Interviewer: What is the target, and where does the antibody sit?

Designer: It is a toprim domain-containing protein from Ruminococcus, possibly just one domain of it. The site spans helices, strands and loops, mixing hydrophobic side chains with acidic and basic ones.

Interviewer: The target sequence is: MGVGSLSDVLFVFEAFIDLFSFITLYQLDENWHTYNYIALGGLNLEALKKCVEDYPHIKKIYICTDNDINSSDGKNHGQDFAKKAQKLFQVKYKTEIITPKLKDWNEILKQRSQSYGK

The starting antibody Fv, numbered sequentially along each chain, is: VH: EVQLVESGGGLVQPGGSLRLSCAASGFNIIEFRMNWVRQAPGKGLEWVANIMPYVDKTYYVDSVRGRFTISRDNAKNSLYLQMNSLRAEDTAVYYCARWGLDKIGGRLVVRRYWGQGTLVTVSS VL: DIQMTQSPSTLSASVGDRVTITCRASQSIYNNLAWYQQKPRKAPKLLIYKASNLQSGVPSRFSGSGSGTEFTLTISSLQPDDFATYYCQQDDDFPLTFGGGTKVEIK

Predicted starting complex, target first:
Amino acid sequence: MGVGSLSDVLFVFEAFIDLFSFITLYQLDENWHTYNYIALGGLNLEALKKCVEDYPHIKKIYICTDNDINSSDGKNHGQDFAKKAQKLFQVKYKTEIITPKLKDWNEILKQRSQSYGK
Amino acid sequence: EVQLVESGGGLVQPGGSLRLSCAASGFNIIEFRMNWVRQAPGKGLEWVANIMPYVDKTYYVDSVRGRFTISRDNAKNSLYLQMNSLRAEDTAVYYCARWGLDKIGGRLVVRRYWGQGTLVTVSS
Amino acid sequence: DIQMTQSPSTLSASVGDRVTITCRASQSIYNNLAWYQQKPRKAPKLLIYKASNLQSGVPSRFSGSGSGTEFTLTISSLQPDDFATYYCQQDDDFPLTFGGGTKVEIK
């Protein structure tokens, strides 16, 4: 999904729509096009493990999964996954969690679109 | 035109607090990485802190971690640096800086904007 | 933290001279290096980003090169406007760090 890049940075998302929304929000950042990106197709640690095995130049992982603060079961599955992934990968990688302020990155993009033209 | 105007500097005693402000115009502050960089009199530049676009993820130089807080108010289009437990070595001109791309003539061009700075003096 | 070692700290030169300033990183920063010019009582001005890309509006006499741990800023023919202090800065990893600066003075 991302651009084949020499950068050692990987951004991780639950779904493609979140990955696309993040890139759209960050398109004015100097470096967005240099990073590596993956959408896991859910909260899938094995997919992330395979990704970093297949791309051994990755040294930094930003975990950008959903912020399920209003879930019907009272659990924040996206952030729980982020914490589990950080604990697992921090042994070998520099890991960071980046939490969207709304449920997901697509909701942030929608909010920005409502603000255009102020 | 993009402008950044710092304010809130002044003389403060060691252990005191001060809040710096940076008023931004010509762009929406939430869309860009925003930074504070300082320069002690007669010395070089030191990066202090930044905040990511759209989220509250922040980073600090170790010497200020736990004492300084970077934040923004999107409605006022302003960046802040709350400085607590100030020390003499925090004496510096503090610059607000925006890093990112401008769209100029349909092209994306790297532009890093800086304010003119505000002086903080920490002295008895 | 990534230390940036900049040399020389002071350089005396005449108008027309070729000037070279070097910057060394304590670990590989790939090409994640910027060069700034700063004049007294002014904010820094970006000259070069990503080691070798000239910022729009910066004269072509400025150039940058290097990757990994060794970087150079070159001014091919020094002009009166170029007497200033120059800083390198890495943005590969936090905390972001600057070199100690190079003051370019009139000989």
């Amino acid at each position: 999904m991302g651009v084949g890049s020499l950068s050692d940075v990987l951004f991780v998302f639950e779904a493609f729509i979140d990955l696309f929304s993040f890139i759209t929000l960050y398109q004015l950042d100097e470096n967005w096009h240099t990073y590596n990106y993956i959408a896991l197709g859910g909260l899938n640690l094995e997919a992330l493990k395979k990704c970093v095995e297949d791309y051994p130049h990755i040294k930094k992982i930003y975990i950008c999964t959903d912020n399920d603060i209003n879930s019907s079961d009272g659990k924040n599955h996206g952030q729980d996954f982020a914490k589990k992934a950080q604990k697992l990968f921090q042994v070998k990688y520099k890991t960071e969690i980046i939490t969207p302020k709304l449920k997901d990155w697509n909701e942030i993009l929608k909010q920005r679109s409502q603000s255009y033209g102020k | 035109e993009v402008q950044l105007v710092e304010s809130g500097g002044g003389l403060v005693q060691p252990g005191g607090s001060l809040r710096l402000s940076c008023a931004a115009s010509g762009f929406n502050i939430i869309e860009f990485r925003m930074n504070w960089v300082r320069q002690a009199p007669g010395k070089g530049l030191e990066w202090v802190a930044n905040i990511m676009p759209y989220v509250d993820k922040t980073y600090y130089v170790d010497s200020v971690r736990g004492r300084f807080t970077i934040s923004r108010d999107n409605a006022k289009n302003s960046l802040y640096l709350q400085m607590n437990s100030l020390r003499a070595e925090d004496t510096a001109v503090y610059y607000c800086a925006r890093w990112g791309l401008d769209k100029i003539g349909g092209r994306l061009v790297v532009r890093r904007y800086w304010g003119q700075g505000t002086l903080v003096t920490v002295s008895s | 933290d990534i230390q940036m070692t900049q040399s020389p700290s002071t350089l005396s030169a005449s108008v027309g001279d070729r000037v070279t300033i070097t910057c060394r990183a304590s670990q590989s920063i790939y090409n994640n290096l910027a060069w700034y010019q700063q004049k007294p009582r002014k904010a820094p001005k970006l000259l070069i980003y990503k080691a070798s890309n000239l910022q729009s509006g910066v004269p072509s006499r400025f150039s940058g090169s290097g990757s990994g741990t060794e970087f150079t800023l070159t001014i091919s023919s020094l002009q009166p406007d170029d007497f200033a202090t120059y800083y390198c800065q890495q943005d590969d990893d936090f905390p972001l760090t600057f070199g100690g600066g190079t003051k370019v003075e009139i000989k």

How are edits judged?

Designer: Structures and effects on binding all come from a computer model's assessment of the interface, not from measurement.

Interviewer: The first design has heavy-chain E to D at position 31 and R to I at position 112. What do the originals touch?

Designer: Heavy-chain E31 grazes target L28, R112 and Y116, while heavy-chain R112 forms a salt bridge with target E30. The design scores far below the start, which remains the current lead. D31 hydrogen-bonds to target Y116, but isoleucine cannot pair with E30, probably the greater cost.

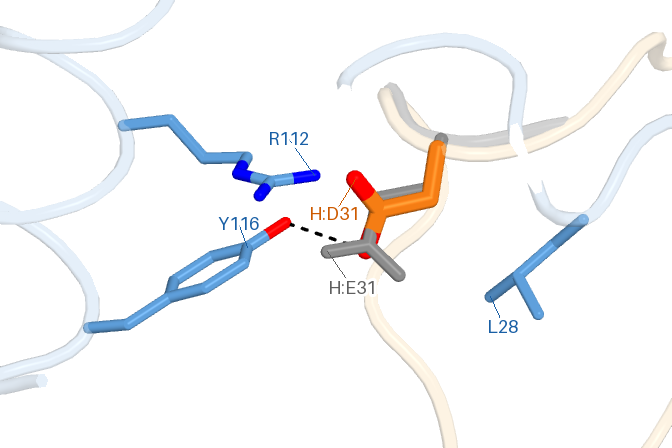
Heavy-chain E to D at position 31 beside target L28, R112 and Y116, with the old side chain gray, the new orange and the target blue. Each close-up shows one of several predicted models, with close polar atoms joined by dashes; only those that persist from model to model count as bonds in the text.

Interviewer: What about heavy-chain D to F at position 56, K to S at position 57 and Y to R at position 59?

Designer: D56 pairs with target K101 and K57 with target E96; Y59 brushes target Y62 and E96. This scores far below the current lead, and the model cannot place the antibody reliably. Removing two salt bridges is a plausible cause.

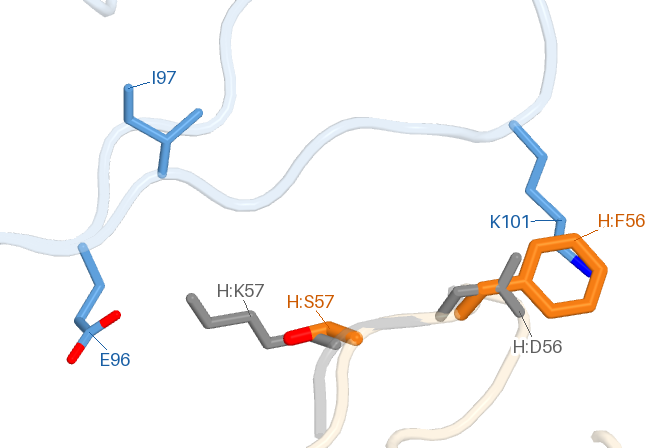
Heavy-chain D to F at position 56 and K to S at position 57, overlaid on the earlier pose near target E96, I97 and K101.

Interviewer: And heavy-chain P to R at position 53, with light-chain D to K at position 92?

Designer: P53 rests against target Y26 and hydrogen-bonds to it through its backbone. D92 bonds to target K60 but lies near the like-charged target D8. The pair scores far below the current lead, with no dependable pose. Arginine may crowd Y26, and lysine may repel K60.

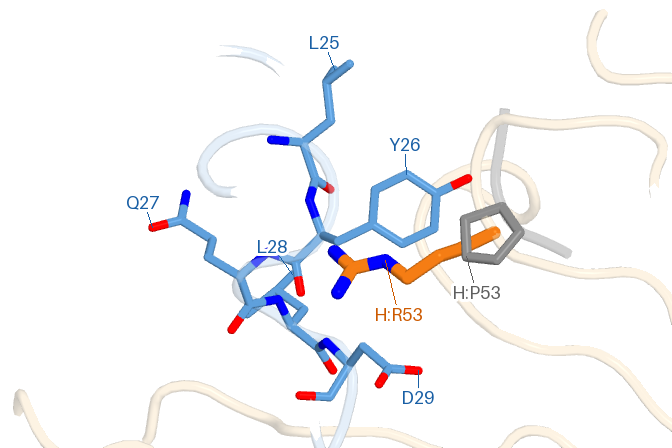
Heavy-chain P to R at position 53, overlaid on the earlier pose beside target L25 through D29.

Interviewer: Take heavy-chain Y to S at position 54 and L to M at position 101, plus light-chain D to I at position 93.

Designer: Y54 lies against target L25 and R112, L101 covers target L28 through E30, and D93 bridges target K60 and K94. The result scores far below the current lead. S54 hydrogen-bonds to both of tyrosine's partners and M101 keeps most contacts, but light-chain positions 92 and 93 lose their salt bridges, which may explain the drop.

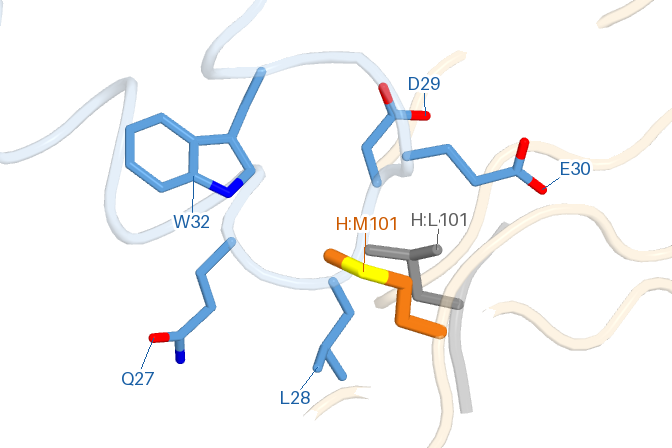
Heavy-chain L to M at position 101 beside target Q27 through E30.

Interviewer: How do heavy-chain L to V at position 101 and R to S at position 111 fare?

Designer: Besides its packing, L101 shares a backbone hydrogen bond with target L28; R111 only skims target E30. Together the edits score far below the current lead. The placement is uncertain, so contacts cannot explain why.

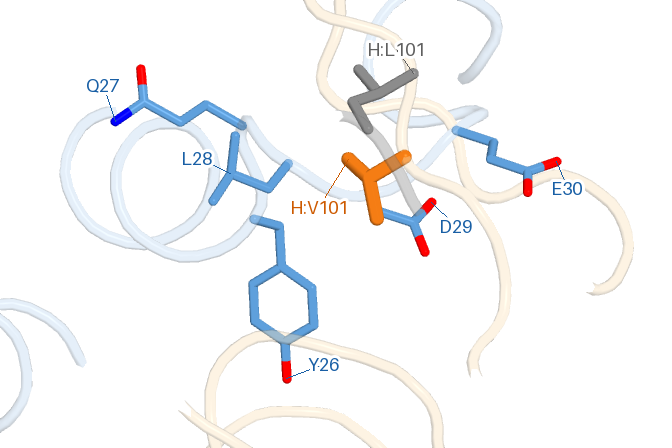
Heavy-chain L to V at position 101, overlaid on the earlier pose beside target Y26 through E30.

Interviewer: Suppose the heavy chain gets Y to S at position 59, L to Y at position 101 and V to R at position 110.

Designer: Y59 brushes target Y62 and E96, L101 covers target L28 through E30, and V110 leans on E30. This scores about level with the current lead and is not kept. Y101 adds a hydrogen bond to E30's backbone and R110 a salt bridge to its side chain. Light-chain Y30 loses its packing against target D8, and D92 its bridge to target K60, perhaps cancelling the gains.

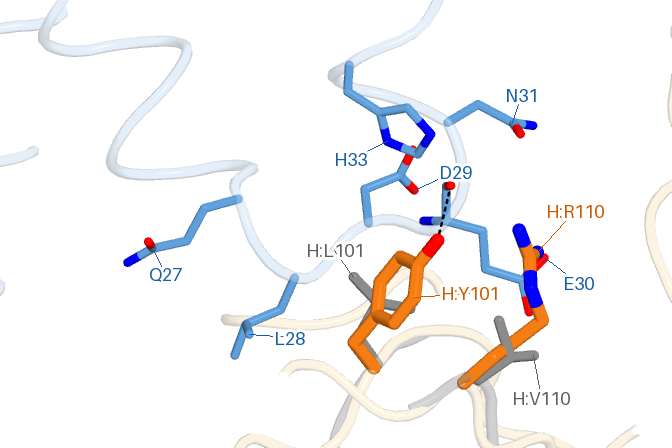
Heavy-chain L to Y at position 101 and V to R at position 110 beside target Q27 through N31.

Interviewer: What of heavy-chain F to N at position 32 and light-chain Y to N at position 30?

Designer: F32 sits against target L28, and Y30 both contacts and hydrogen-bonds to target D8. The design scores far below the current lead and has no trustworthy pose. Small, polar asparagines probably cannot replace the surface those rings supply.

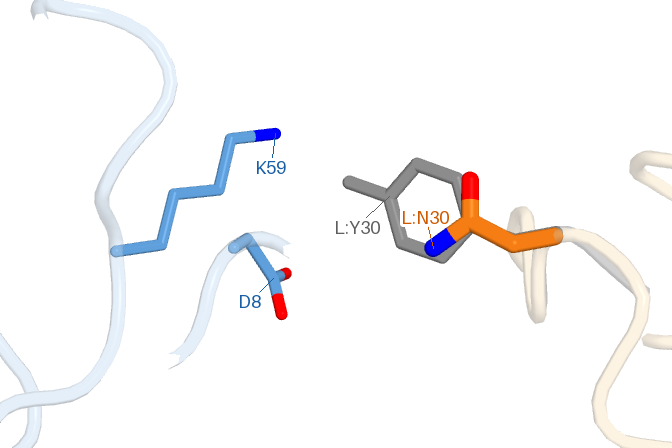
Light-chain Y to N at position 30, overlaid on the earlier pose near target D8 and K59.

Interviewer: And heavy-chain R to L at position 33 with P to L at position 53?

Designer: R33 pairs with target D29, and P53 meets target Y26. This combination scores far below the current lead, its placement unresolved. Leaving D29 without a partner could matter, as could losing proline's restraint on the antibody loop.

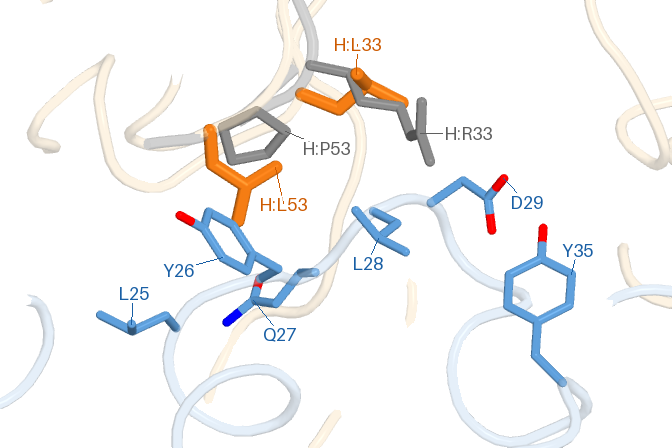
Heavy-chain P to L at position 53 and R to L at position 33 near target L25 through D29.

Interviewer: Consider heavy-chain D to Y at position 56 and light-chain Y to H at position 30.

Designer: D56 has its salt bridge to target K101, and Y30 its hydrogen bond to target D8. Changing both scores far below the current lead. No reliable pose emerges; I suspect the lost charge, though either edit could be responsible.

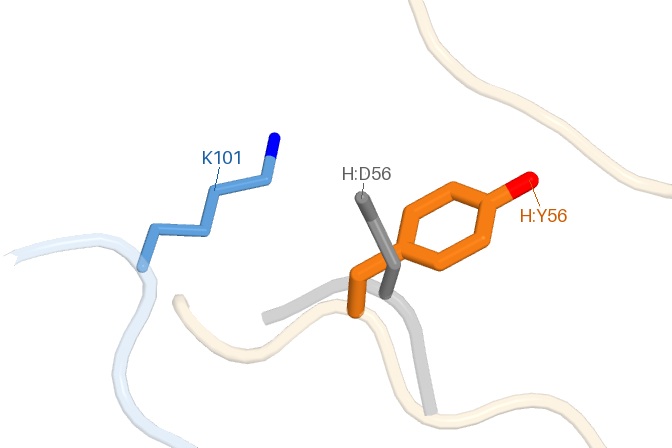
Heavy-chain D to Y at position 56, overlaid on the earlier pose beside target K101.

Interviewer: What about heavy-chain L to Q at position 101 and light-chain N to D at position 31?

Designer: L101 lies along target L28 through E30, while light-chain N31 has no lasting contact. This scores above the current lead and replaces it, so both edits carry forward. Q101 preserves leucine's contacts and adds hydrogen bonds to the backbone of target Q27 and D29. An amide suits exposed loop backbone, and light-chain D31 makes no steady contact, so glutamine is the likelier contributor, though it is not tested alone.

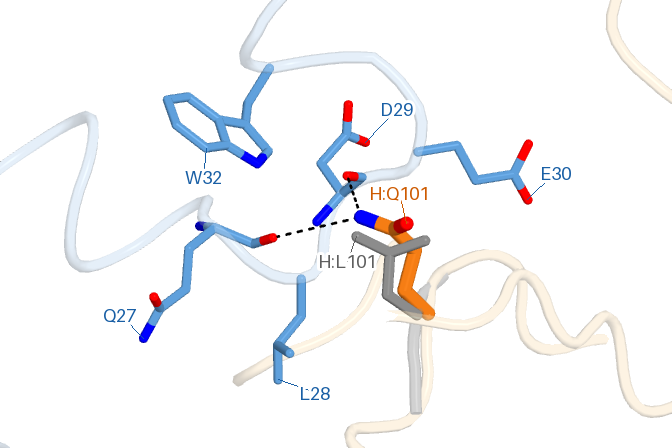
Heavy-chain L to Q at position 101 beside target Q27 through E30.

Interviewer: From there, take heavy-chain D to Q at position 56 and light-chain K to R at position 50.

Designer: D56 still pairs with target K101, and K50 just reaches target N31. The design scores far below the current lead, without a settled pose. Every replacement for D56 so far removes its charge, suggesting the salt bridge matters, although each comes with other edits.

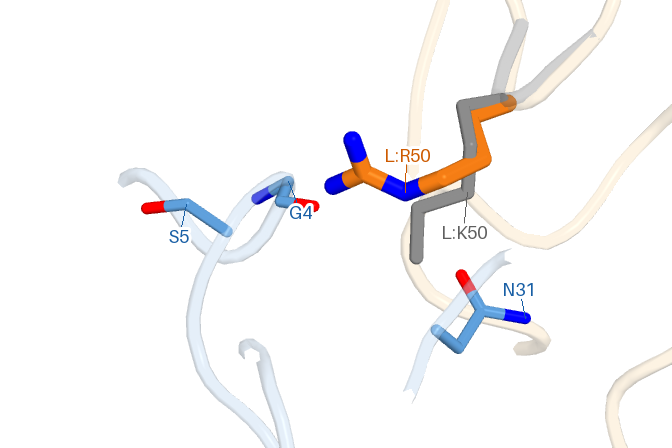
Light-chain K to R at position 50, overlaid on the earlier pose near target G4, S5 and N31.

Interviewer: How about heavy-chain Y to H at position 54, with light-chain D to N at position 91 and F to K at position 94?

Designer: Y54 now contacts target L25, Y26, I108 and R112. D91 sits near the like-charged target E30, and F94 grazes target K94. Scoring above the current lead, this design takes over with all three edits. H54 hydrogen-bonds to the backbone of target L25, light-chain K94 hydrogen-bonds to target Y62, and heavy-chain E31 gains a salt bridge to target R112. Neutral N91 probably eases repulsion from E30, but the credit cannot be divided.

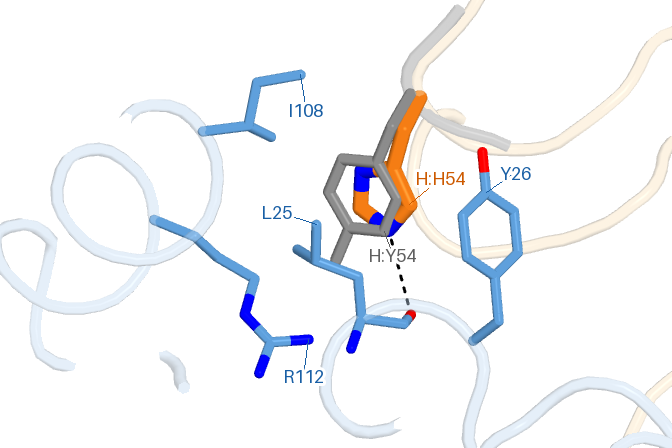
Heavy-chain Y to H at position 54 among target L25, Y26, I108 and R112.

Interviewer: And heavy-chain M to Y at position 52 with Y to L at position 59?

Designer: M52 nestles against target Y26 and I98, and Y59 now hydrogen-bonds to target E96. These edits score far below the current lead. Y52 makes only glancing contacts, L59 has no steady ones, and several light-chain contacts disappear. A rigid ring may fit poorly where flexible methionine sits.

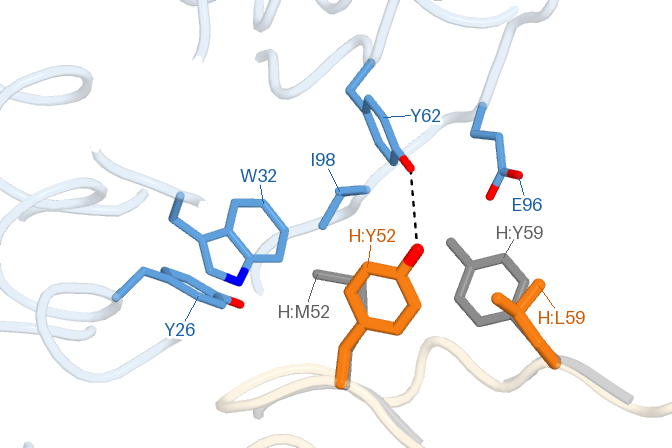
Heavy-chain M to Y at position 52 and Y to L at position 59 near target Y26, Y62, E96 and I98.

Interviewer: What happens with heavy-chain H to Y at position 54 and W to F at position 99, plus light-chain D to H at position 92?

Designer: H54 touches target L25 and Y26, W99 skims target E30, and D92 bonds to target K60. The design scores about the same as the current lead, which stays. Y54 hydrogen-bonds to target R112 as heavy-chain E31 loses its bridge there, F99 still skims E30, and H92 gives up K60. Either ring seems acceptable at 54, and D92's bridge may be dispensable.

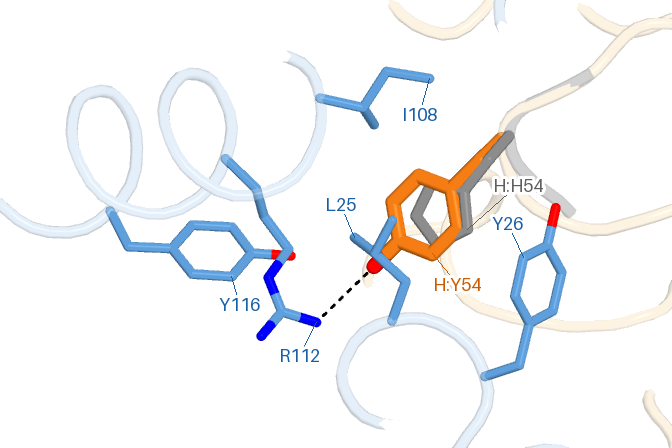
Heavy-chain H to Y at position 54 among target L25, Y26, I108 and R112.

Interviewer: Consider heavy-chain P to A at position 53 and Q to A at position 101, with light-chain D to M at position 93.

Designer: P53 meets target Y26, Q101 engages target Q27 through E30, and D93 bridges target K60 and K94. This scores below the current lead. A53 retains proline's contacts, but A101 keeps only its backbone bond, M93 forms no salt bridges, and heavy-chain G100 loses its hydrogen bond to target E30. Those losses probably account for the decline.

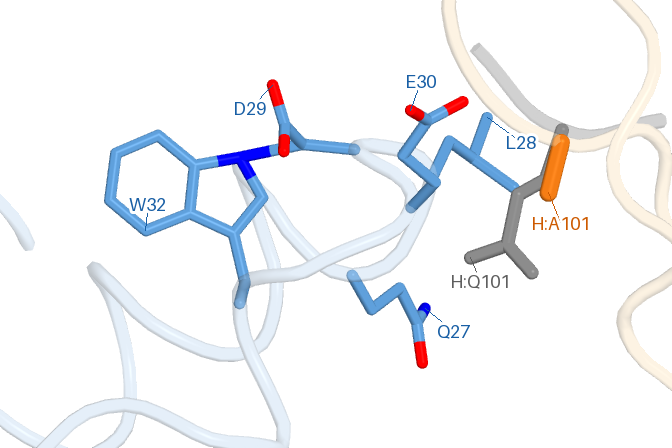
Heavy-chain Q to A at position 101 beside target Q27 through E30.

Interviewer: Which design comes out best overall?

Designer: The one carrying heavy-chain H54 and Q101 with light-chain D31, N91 and K94. It scores far above the start, with a confidently predicted interface. Its sequence is: VH: EVQLVESGGGLVQPGGSLRLSCAASGFNIIEFRMNWVRQAPGKGLEWVANIMPHVDKTYYVDSVRGRFTISRDNAKNSLYLQMNSLRAEDTAVYYCARWGQDKIGGRLVVRRYWGQGTLVTVSS VL: DIQMTQSPSTLSASVGDRVTITCRASQSIYDNLAWYQQKPRKAPKLLIYKASNLQSGVPSRFSGSGSGTEFTLTISSLQPDDFATYYCQQNDDKPLTFGGGTKVEIK

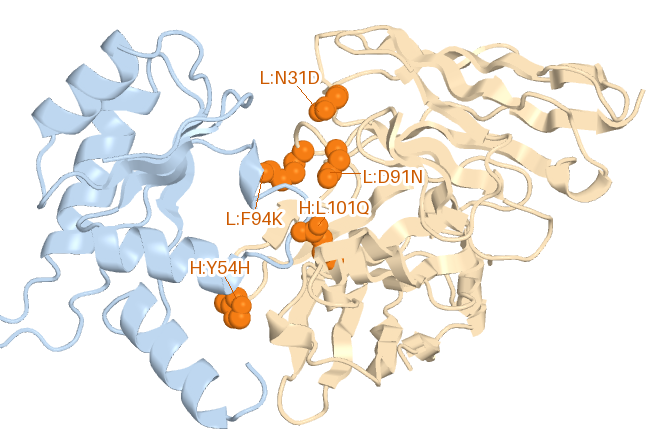
The final complex, with the target pale blue, the antibody pale orange and side chains that differ from the start as orange spheres.

Interviewer: So what does this target want from a binder?

Designer: With edits always grouped, single positions remain inferences. The predictions favor a side chain at heavy-chain 101 that both lies along the target's Q27 to E30 loop and hydrogen-bonds to its backbone, as glutamine does. They favor complementary charges: heavy-chain R33, R112 and K57 opposite target D29, E30 and E96, heavy-chain D56 opposite target K101, and light-chain D93 opposite target K60 and K94. Neutral light-chain N91 near target E30 and a hydrogen-bond donor at light-chain 94 also appear to fit.

For packing, they favor flexible methionine at heavy-chain 52, a compact residue at 53, and rings at heavy-chain 32 and 54 and light-chain 30. They disfavor stripping those paired charges, shrinking the rings to small polar groups, or adding bulk at heavy-chain 52 and 53 beside target Y26.